The binder, a nanobody, covered a mixed surface of helices, strands and loops on a thioesterase domain-containing protein from Negativicutes. Glutamates and histidines lay there alongside hydrophobic side chains.

Target sequence: MDFPLTQRQQEIIRFYHLNPFIEYLHAAVVPKPDGTVELRLTIEPEHTNLYNIVHGGVLMTLVDTAMGAAALARNKKVVTMSLSMDFMHAVPLAKTIIATGICLHDGKHAMTLESEIKDEDGKIYAKGHGTFYVLGKFLEDEE

Starting nanobody: DVQLQASGGGSVQAGGSLRLSCVASQNILADAQAGWYRQVPGSQRERVALIGVYRIYYAGSVEGRFTISRDNAKNSIYLQMNNLKPEDSAVYYCRAIYTGDYWGQGTQVTVSS

Computed backbone of the complex, before any changes:
């Protein structure tokens, strides 16, 4: 890791690594230099369906989590109101995929975000769009 | 960056035991999900055992024979392998998942009949 982590970024990483569902999924919470995080997952048989293709729900979980993390990076605690997905390519066994959240609208009471599922070469496999309700600040003492 | 160093492989007869060790270059294993995978030539790597904050996982083929453990003071995880069978022969890799997805170099385990 080639850069110091911000306090908020450290708390985002802690928040997701203390989540039993993220542990079950085996996803890494990878810090980025801009103070956000991305979700990284290498596909194992436990993630696949009977055709050795990643189950759509795994991709939805990564996108939802990545968008939520982008909200936390803006110091906003959120819950998902809506999520839609476009599945463009099947993700095969052993592929490493990356989900990053991008904020499209940062409102007082609601946020709109998106996320893409990409491999390490930049190929896009899926895209998600979500709306999120703002519950309050993630870290009360920062602002 | 994080380096993982696996050791403890070797040759044993069926029914024997080995203990694998994996040491991380940075103190991440207390917070990581970590574990062991194995691979025979021509096959995909498969999960053998994982240890996380909330649960321990074992592959069905090794459950009851293998025990994973973690020593946070030594920044290490271990795999105690008992009652080894020839089908346990493989290269064993340690892995840690935290702020990245890190793999060790591997250690060969060979179990003869």
């Amino acid at each position: 890791m080639d850069f110091p982590l911000t306090q908020r970024q450290q708390e985002i990483i802690r928040f997701y690594h203390l989540n039993p569902f993220i542990e079950y999924l085996h996803a890494a919470v990878v810090p980025k230099p801009d103070g956000t995080v991305e979700l990284r997952l290498t596909i194992e048989p436990e993630h696949t369906n009977l055709y050795n293709i990643v189950h759509g729900g795994v991709l939805m979980t990564l996108v939802d989590t990545a968008m939520g993390a982008a909200a936390l990076a803006r110091n906003k605690k959120v819950v998902t109101m809506s999520l839609s997905m476009d599945f463009m390519h099947a993700v095969p066994l052993a592929k490493t995929i990356i989900a990053t959240g991008i904020c499209l609208h940062d409102g007082k009471h609601a946020m709109t975000l998106e996320s893409e599922i990409k491999d390490e070469d930049g190929k896009i496999y899926a895209k998600g769009h979500g709306t999120f309700y703002v519950l309050g600040k993630f870290l009360e003492d920062e602002e | 960056d994080v380096q993982l160093q696996a050791s403890g492989g070797g040759s044993v007869q069926a029914g024997g035991s080995l203990r694998l060790s994996c040491v991380a270059s940075q103190n991440i294993l207390a917070d990581a999900q970590a574990g062991w995978y194995r691979q025979v030539p021509g096959s995909q790597r498969e999960r053998v055992a994982l240890i996380g904050v909330y649960r321990i996982y074992y592959a069905g083929s090794v459950e009851g024979r293998f025990t994973i453990s973690r020593d946070n003071a030594k920044n290490s995880i271990y795999l105690q392998m008992n009652n080894l069978k020839p089908e346990d022969s493989a290269v064993y890799y340690c892995r840690a998942i935290y702020t990245g997805d890190y793999w060790g170099q591997g250690t060969q385990v060979t179990v003869s009949s």

The structures and binding effects described here, however plausible, were computed and not measured. Numbering ran sequentially along each chain, without an antibody scheme. Each trial mutated the working design, the best nanobody so far.

## Trial 1

Three mutations came together: p.Val53Ser in CDR2, and p.Ile97Tyr and p.Tyr98Phe in CDR3. On the target, Val53's backbone had hydrogen-bonded to Glu23, Ile97 had contacted His26 and Ala28, and Tyr98 had engaged Ile13, His17 and Val29. The variant was a far poorer predicted binder. Ser53 and Tyr97 kept their predecessors' contacts, but Phe98 only grazed its partners, a possible cause that was not isolated.

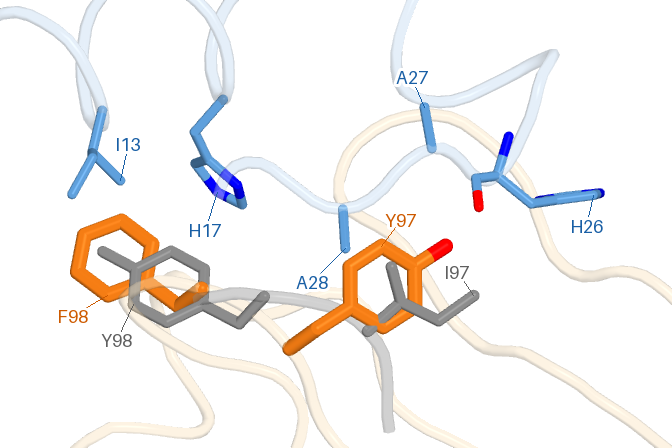
Mutations p.Ile97Tyr and p.Tyr98Phe near target Ile13, His17, His26 and Ala28, with old side chains gray, new ones orange and target residues blue. Throughout, dashed lines are the polar contacts of just the one model drawn; the text goes by what most predictions agree on, which may be fewer bonds.

## Trial 2

In CDR2, p.Gly52Asn replaced a glycine that just brushed target Glu23. This was predicted to be harmful. Asn52 reached target His17 and hydrogen-bonded to Glu23, but the pose shifted and binder Tyr37 lost target Glu44. A side chain here probably required the nanobody to move.

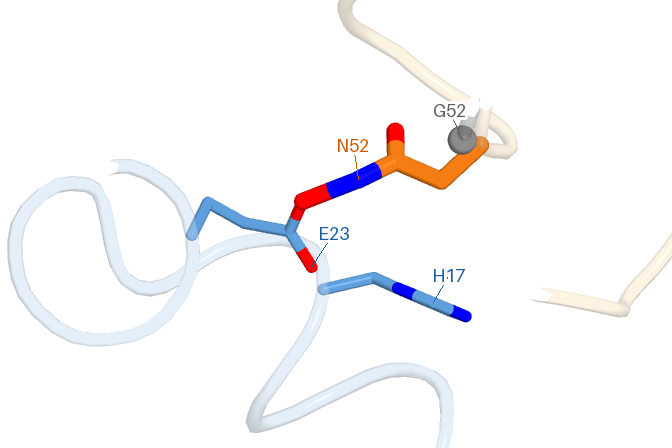
Mutation p.Gly52Asn near target His17 and Glu23, with the old binder superimposed on the new pose.

## Trial 3

CDR2's Tyr54, changed by p.Tyr54Val, had rested against target Leu18, Pro20 and Glu23, with hydrogen bonds to Leu18 and Glu23. The prediction was severely damaging. Val54 retained only Leu18, and binder Tyr98 lost target His17. Valine seemed too short to span this patch.

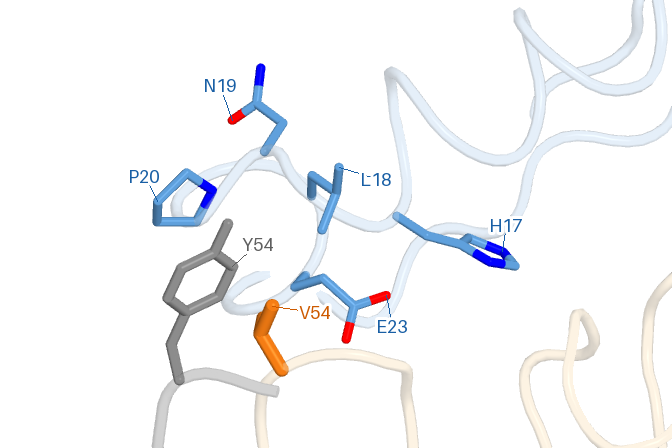
Mutation p.Tyr54Val beside target Leu18, Pro20 and Glu23.

## Trial 4

Next came p.Arg55Thr, where CDR2's arginine had leaned on target Tyr24 and bonded through its backbone to Glu23. It was predicted to be harmless, with no real gain. Thr55 kept that bond and added another to Glu23, perhaps offsetting the lost Tyr24 contact. Arg55 stayed.

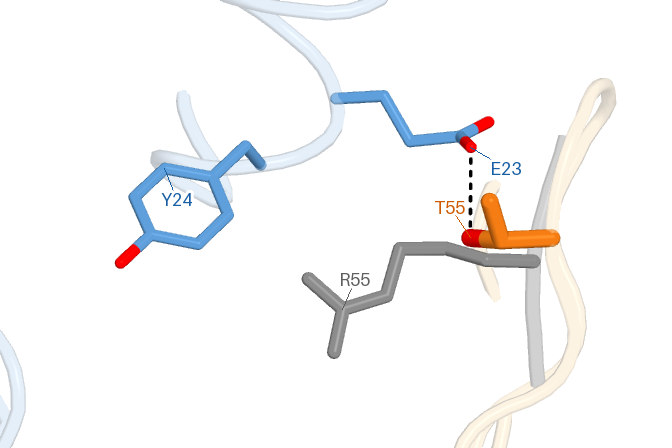
Mutation p.Arg55Thr beside target Glu23 and Tyr24.

## Trial 5

CDR3's Gly100 had scarcely touched target Ala28 and Val30 before p.Gly100Ser. A poorer predicted binder resulted. Ser100 only grazed Val30, while binder Asp101 lost its hydrogen bond to target Thr42. Serine may have disturbed the loop without adding useful packing.

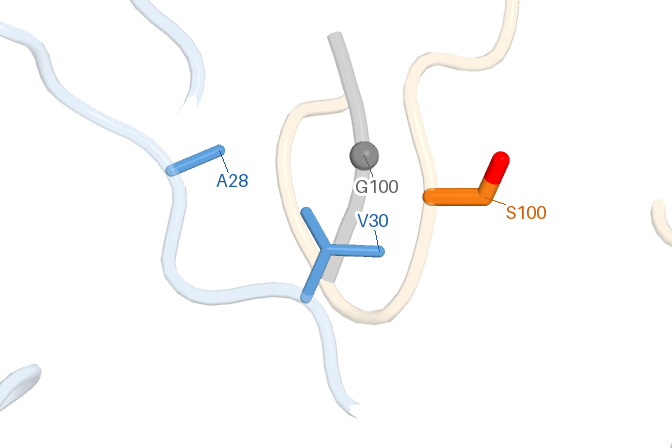
Mutation p.Gly100Ser near target Ala28 and Val30.

## Trial 6

The mutation p.Tyr98Leu removed a CDR3 ring that lay against target Ile13 and His17, at a position whose backbone bonded to His17 and Val29. It was predicted to be highly damaging. No reliable pose emerged, so new contacts could not be read; the tyrosine had plausibly anchored the loop.

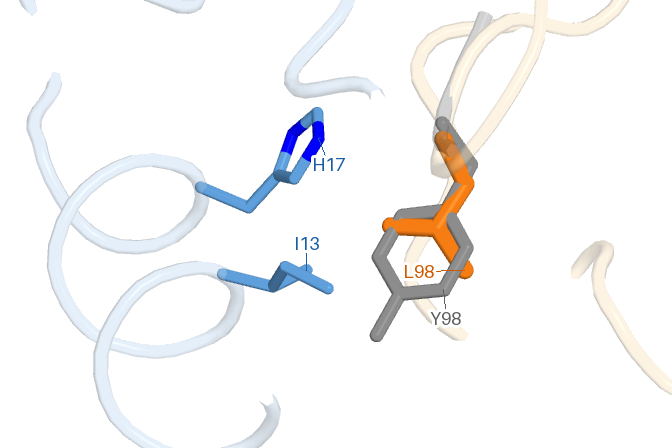
Mutation p.Tyr98Leu near target Ile13 and His17, with the variant superimposed on the earlier pose.

## Trial 7

This trial combined p.Val53Trp, p.Tyr54Leu and p.Thr99Ser. The two CDR2 residues had bonded to target Glu23, with Tyr54 also covering Leu18 and Pro20; CDR3's Thr99 had contacted target Met1, Ile13 and Pro31. Together they made a much poorer predicted binder. Trp53 gained His17 and Leu18, Leu54 lost Leu18, and Ser99 touched only target Leu5. Binder Tyr98 also lost its bond to target Val29, suggesting an unsettled CDR3, though no single mutation could be blamed.

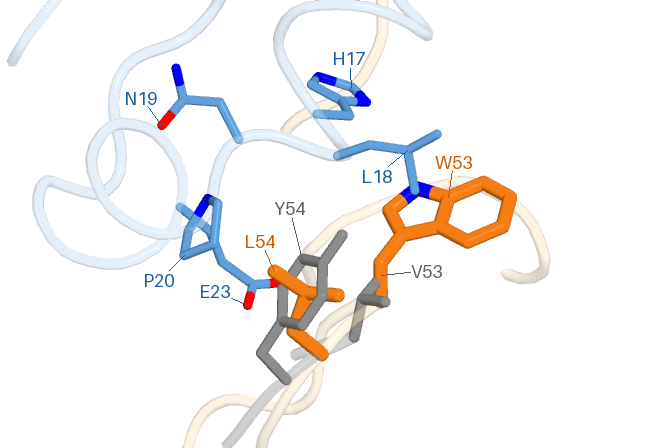
Mutations p.Val53Trp and p.Tyr54Leu near target His17, Leu18, Pro20 and Glu23.

## Trial 8

Here p.Leu50Tyr in CDR2 joined p.Ile97Tyr and p.Thr99Val. Leu50 and Ile97 had both contacted target His26, and Thr99 had met Met1, Ile13 and Pro31. The combination was predicted to be very harmful. Its placement was too uncertain to interpret, although two new rings might have crowded His26.

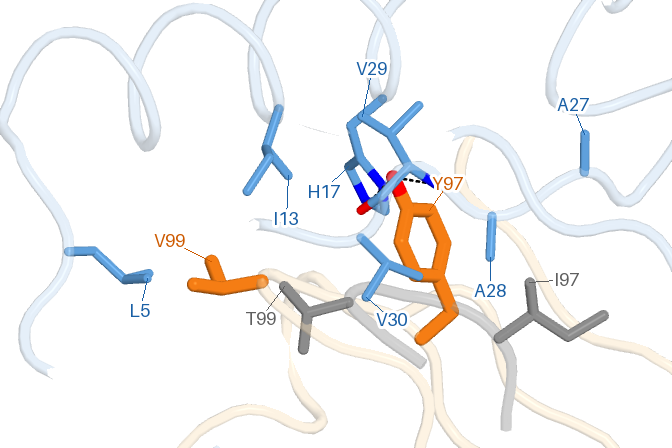
Mutations p.Ile97Tyr and p.Thr99Val near target Ile13, Ala28 and Val30.

## Trial 9

In CDR1, p.Gln33Tyr replaced a glutamine that touched target Glu23 and hydrogen-bonded to His26. The variant proved a far poorer predicted binder. Tyr33 preserved both interactions, and binder Tyr37 lost only its packing against target Glu44. The contacts did not explain so large a drop.

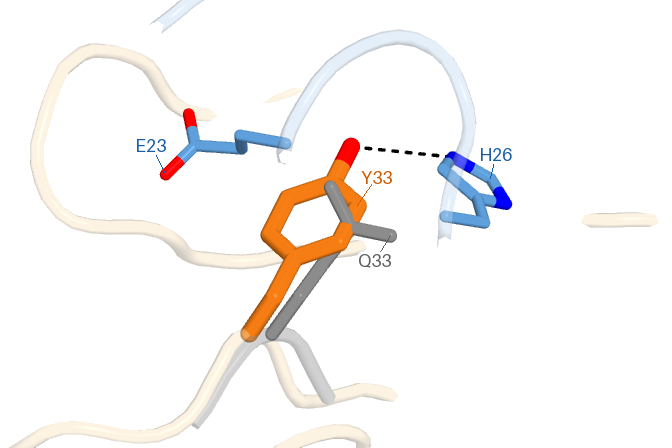
Mutation p.Gln33Tyr beside target Glu23 and His26.

## Trial 10

With p.Thr99Asp, a charge entered CDR3 where threonine had touched target Met1, Ile13 and Pro31. This was predicted to be helpful and joined the working design. Asp99 kept Met1 and Ile13, while binder Asp31 gained a salt bridge to target Arg14. That bridge had also appeared in trial 3, so it was an uncertain explanation.

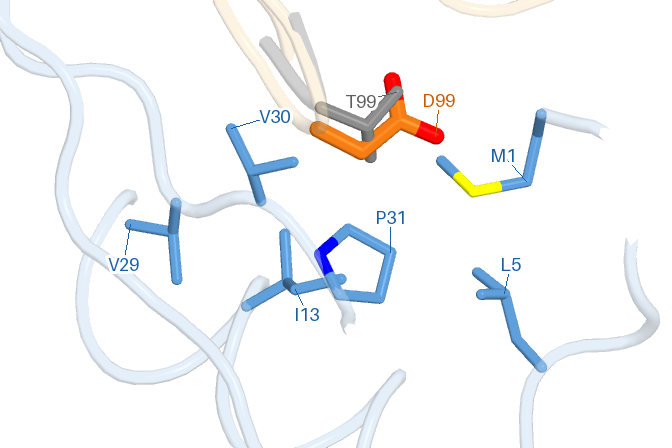
Mutation p.Thr99Asp near target Met1, Ile13 and Pro31.

## Trial 11

The mutation p.Tyr54Phe removed the hydroxyl from the CDR2 residue that covered target Leu18, Pro20 and Glu23 and bonded to Leu18's backbone. It gave a better predicted binder and was carried forward. Phe54 kept that packing and added target Asn19, although the Leu18 bond and binder Asp31's salt bridge disappeared. Given valine's result, the ring apparently mattered more than the hydroxyl.

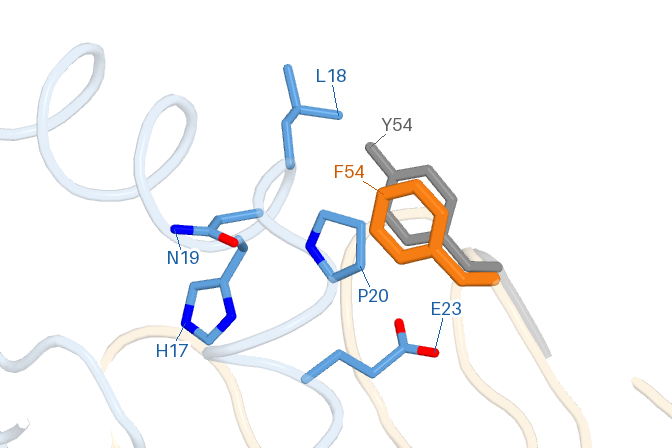
Mutation p.Tyr54Phe beside target Leu18, Asn19, Pro20 and Glu23.

## Trial 12

CDR2's Arg55, now held only by its backbone bond to target Glu23, underwent p.Arg55Phe. The change was predicted to be damaging. Phe55 kept the bond and added packing against target Pro20, Glu23 and Tyr24, so the contacts offered no explanation.

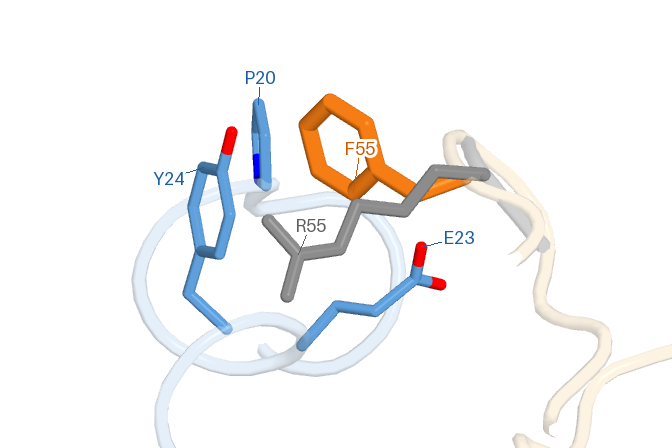
Mutation p.Arg55Phe beside target Pro20, Glu23 and Tyr24.

## Trial 13

At the base of CDR3, p.Arg95Tyr replaced an arginine salt-bridged to target Glu44. A much poorer predicted binder followed. Tyr95 found no stable partner, and the loss of charge pairing was the likely cause.

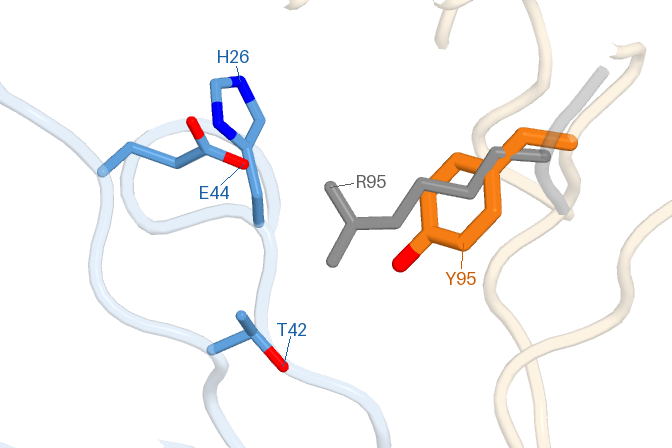
Mutation p.Arg95Tyr near target His26, Thr42 and Glu44.

## Trial 14

CDR2's Gly52, in marginal contact with target Glu23, was changed by p.Gly52Asp. This was predicted to be strongly harmful, and no dependable pose was found. Aspartate probably added repulsion from Glu23 to the crowding inferred for asparagine.

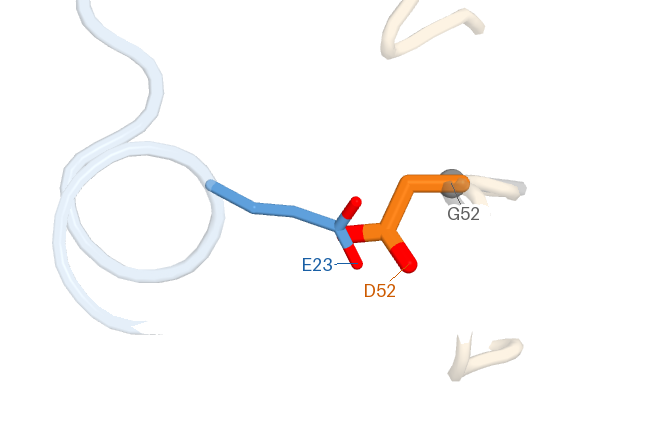
Mutation p.Gly52Asp near target Glu23, with the variant superimposed on the earlier pose.

## Trial 15

This trial combined p.Leu50Asn, p.Arg55Phe and p.Gly100Phe. On the target, Leu50 had contacted His26, Arg55 had bonded to Glu23, and Gly100 had skimmed Ala28, Val29 and Val30. The set was predicted to be advantageous and became the working design. Asn50 barely reached His26, which gained a hydrogen bond from binder Tyr37. Phe55 packed as in trial 12, and Phe100 covered target Val30 and Arg40. Since p.Arg55Phe alone had been unfavorable, the gain probably involved one or both companions.

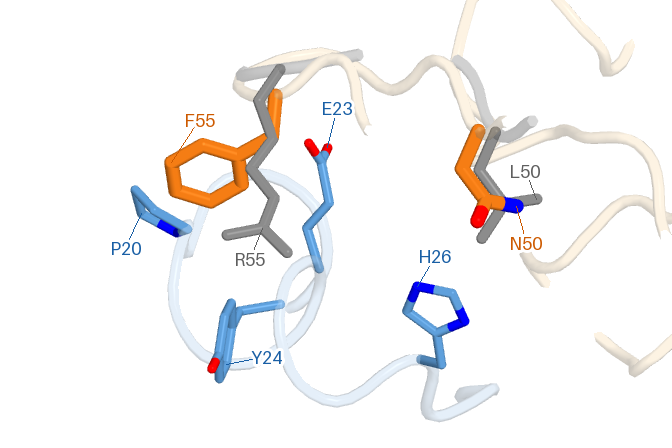
Mutations p.Leu50Asn and p.Arg55Phe near target Pro20, Glu23, Tyr24 and His26.

## The resulting design

The best design overall carried p.Leu50Asn, p.Tyr54Phe, p.Arg55Phe, p.Thr99Asp and p.Gly100Phe. It was a far better predicted binder than the starting nanobody, with a confidently modelled interface.

Final nanobody: DVQLQASGGGSVQAGGSLRLSCVASQNILADAQAGWYRQVPGSQRERVANIGVFFIYYAGSVEGRFTISRDNAKNSIYLQMNNLKPEDSAVYYCRAIYDFDYWGQGTQVTVSS

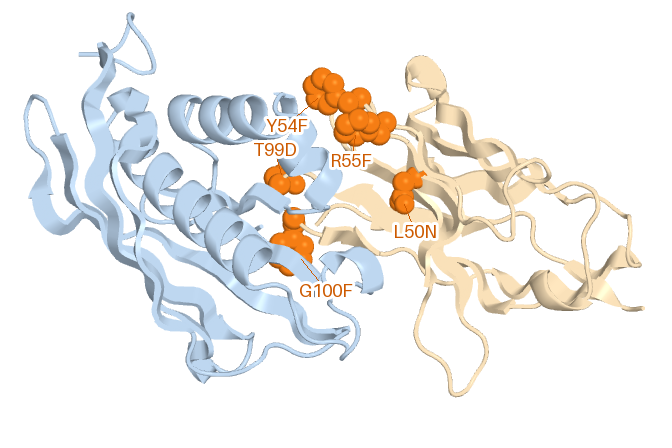
The final complex, with the target pale blue, the binder pale orange and side chains differing from the start as orange spheres.

The predictions favored aromatic cover on two target patches: binder Phe54 over Leu18 and Pro20, and binder Tyr98 against Ile13 and His17. Target Glu23 took backbone hydrogen bonds from binder positions 53 to 55, and His26 took polar contacts from Gln33, Tyr37 and Arg47. The acidic target pair Glu44 and Glu46 suited positive charge, supplied by binder Arg47 and, for Glu44, Arg95. Aspartate was favored over threonine at binder position 99, whereas Asn50, Phe55 and Phe100 were supported only as a set.

In the binder, the predictions argued against aliphatic replacements for the rings at 54 and 98, tyrosine at 33 or 95, serine at 100, and giving Gly52 a side chain, especially an acidic one beside target Glu23.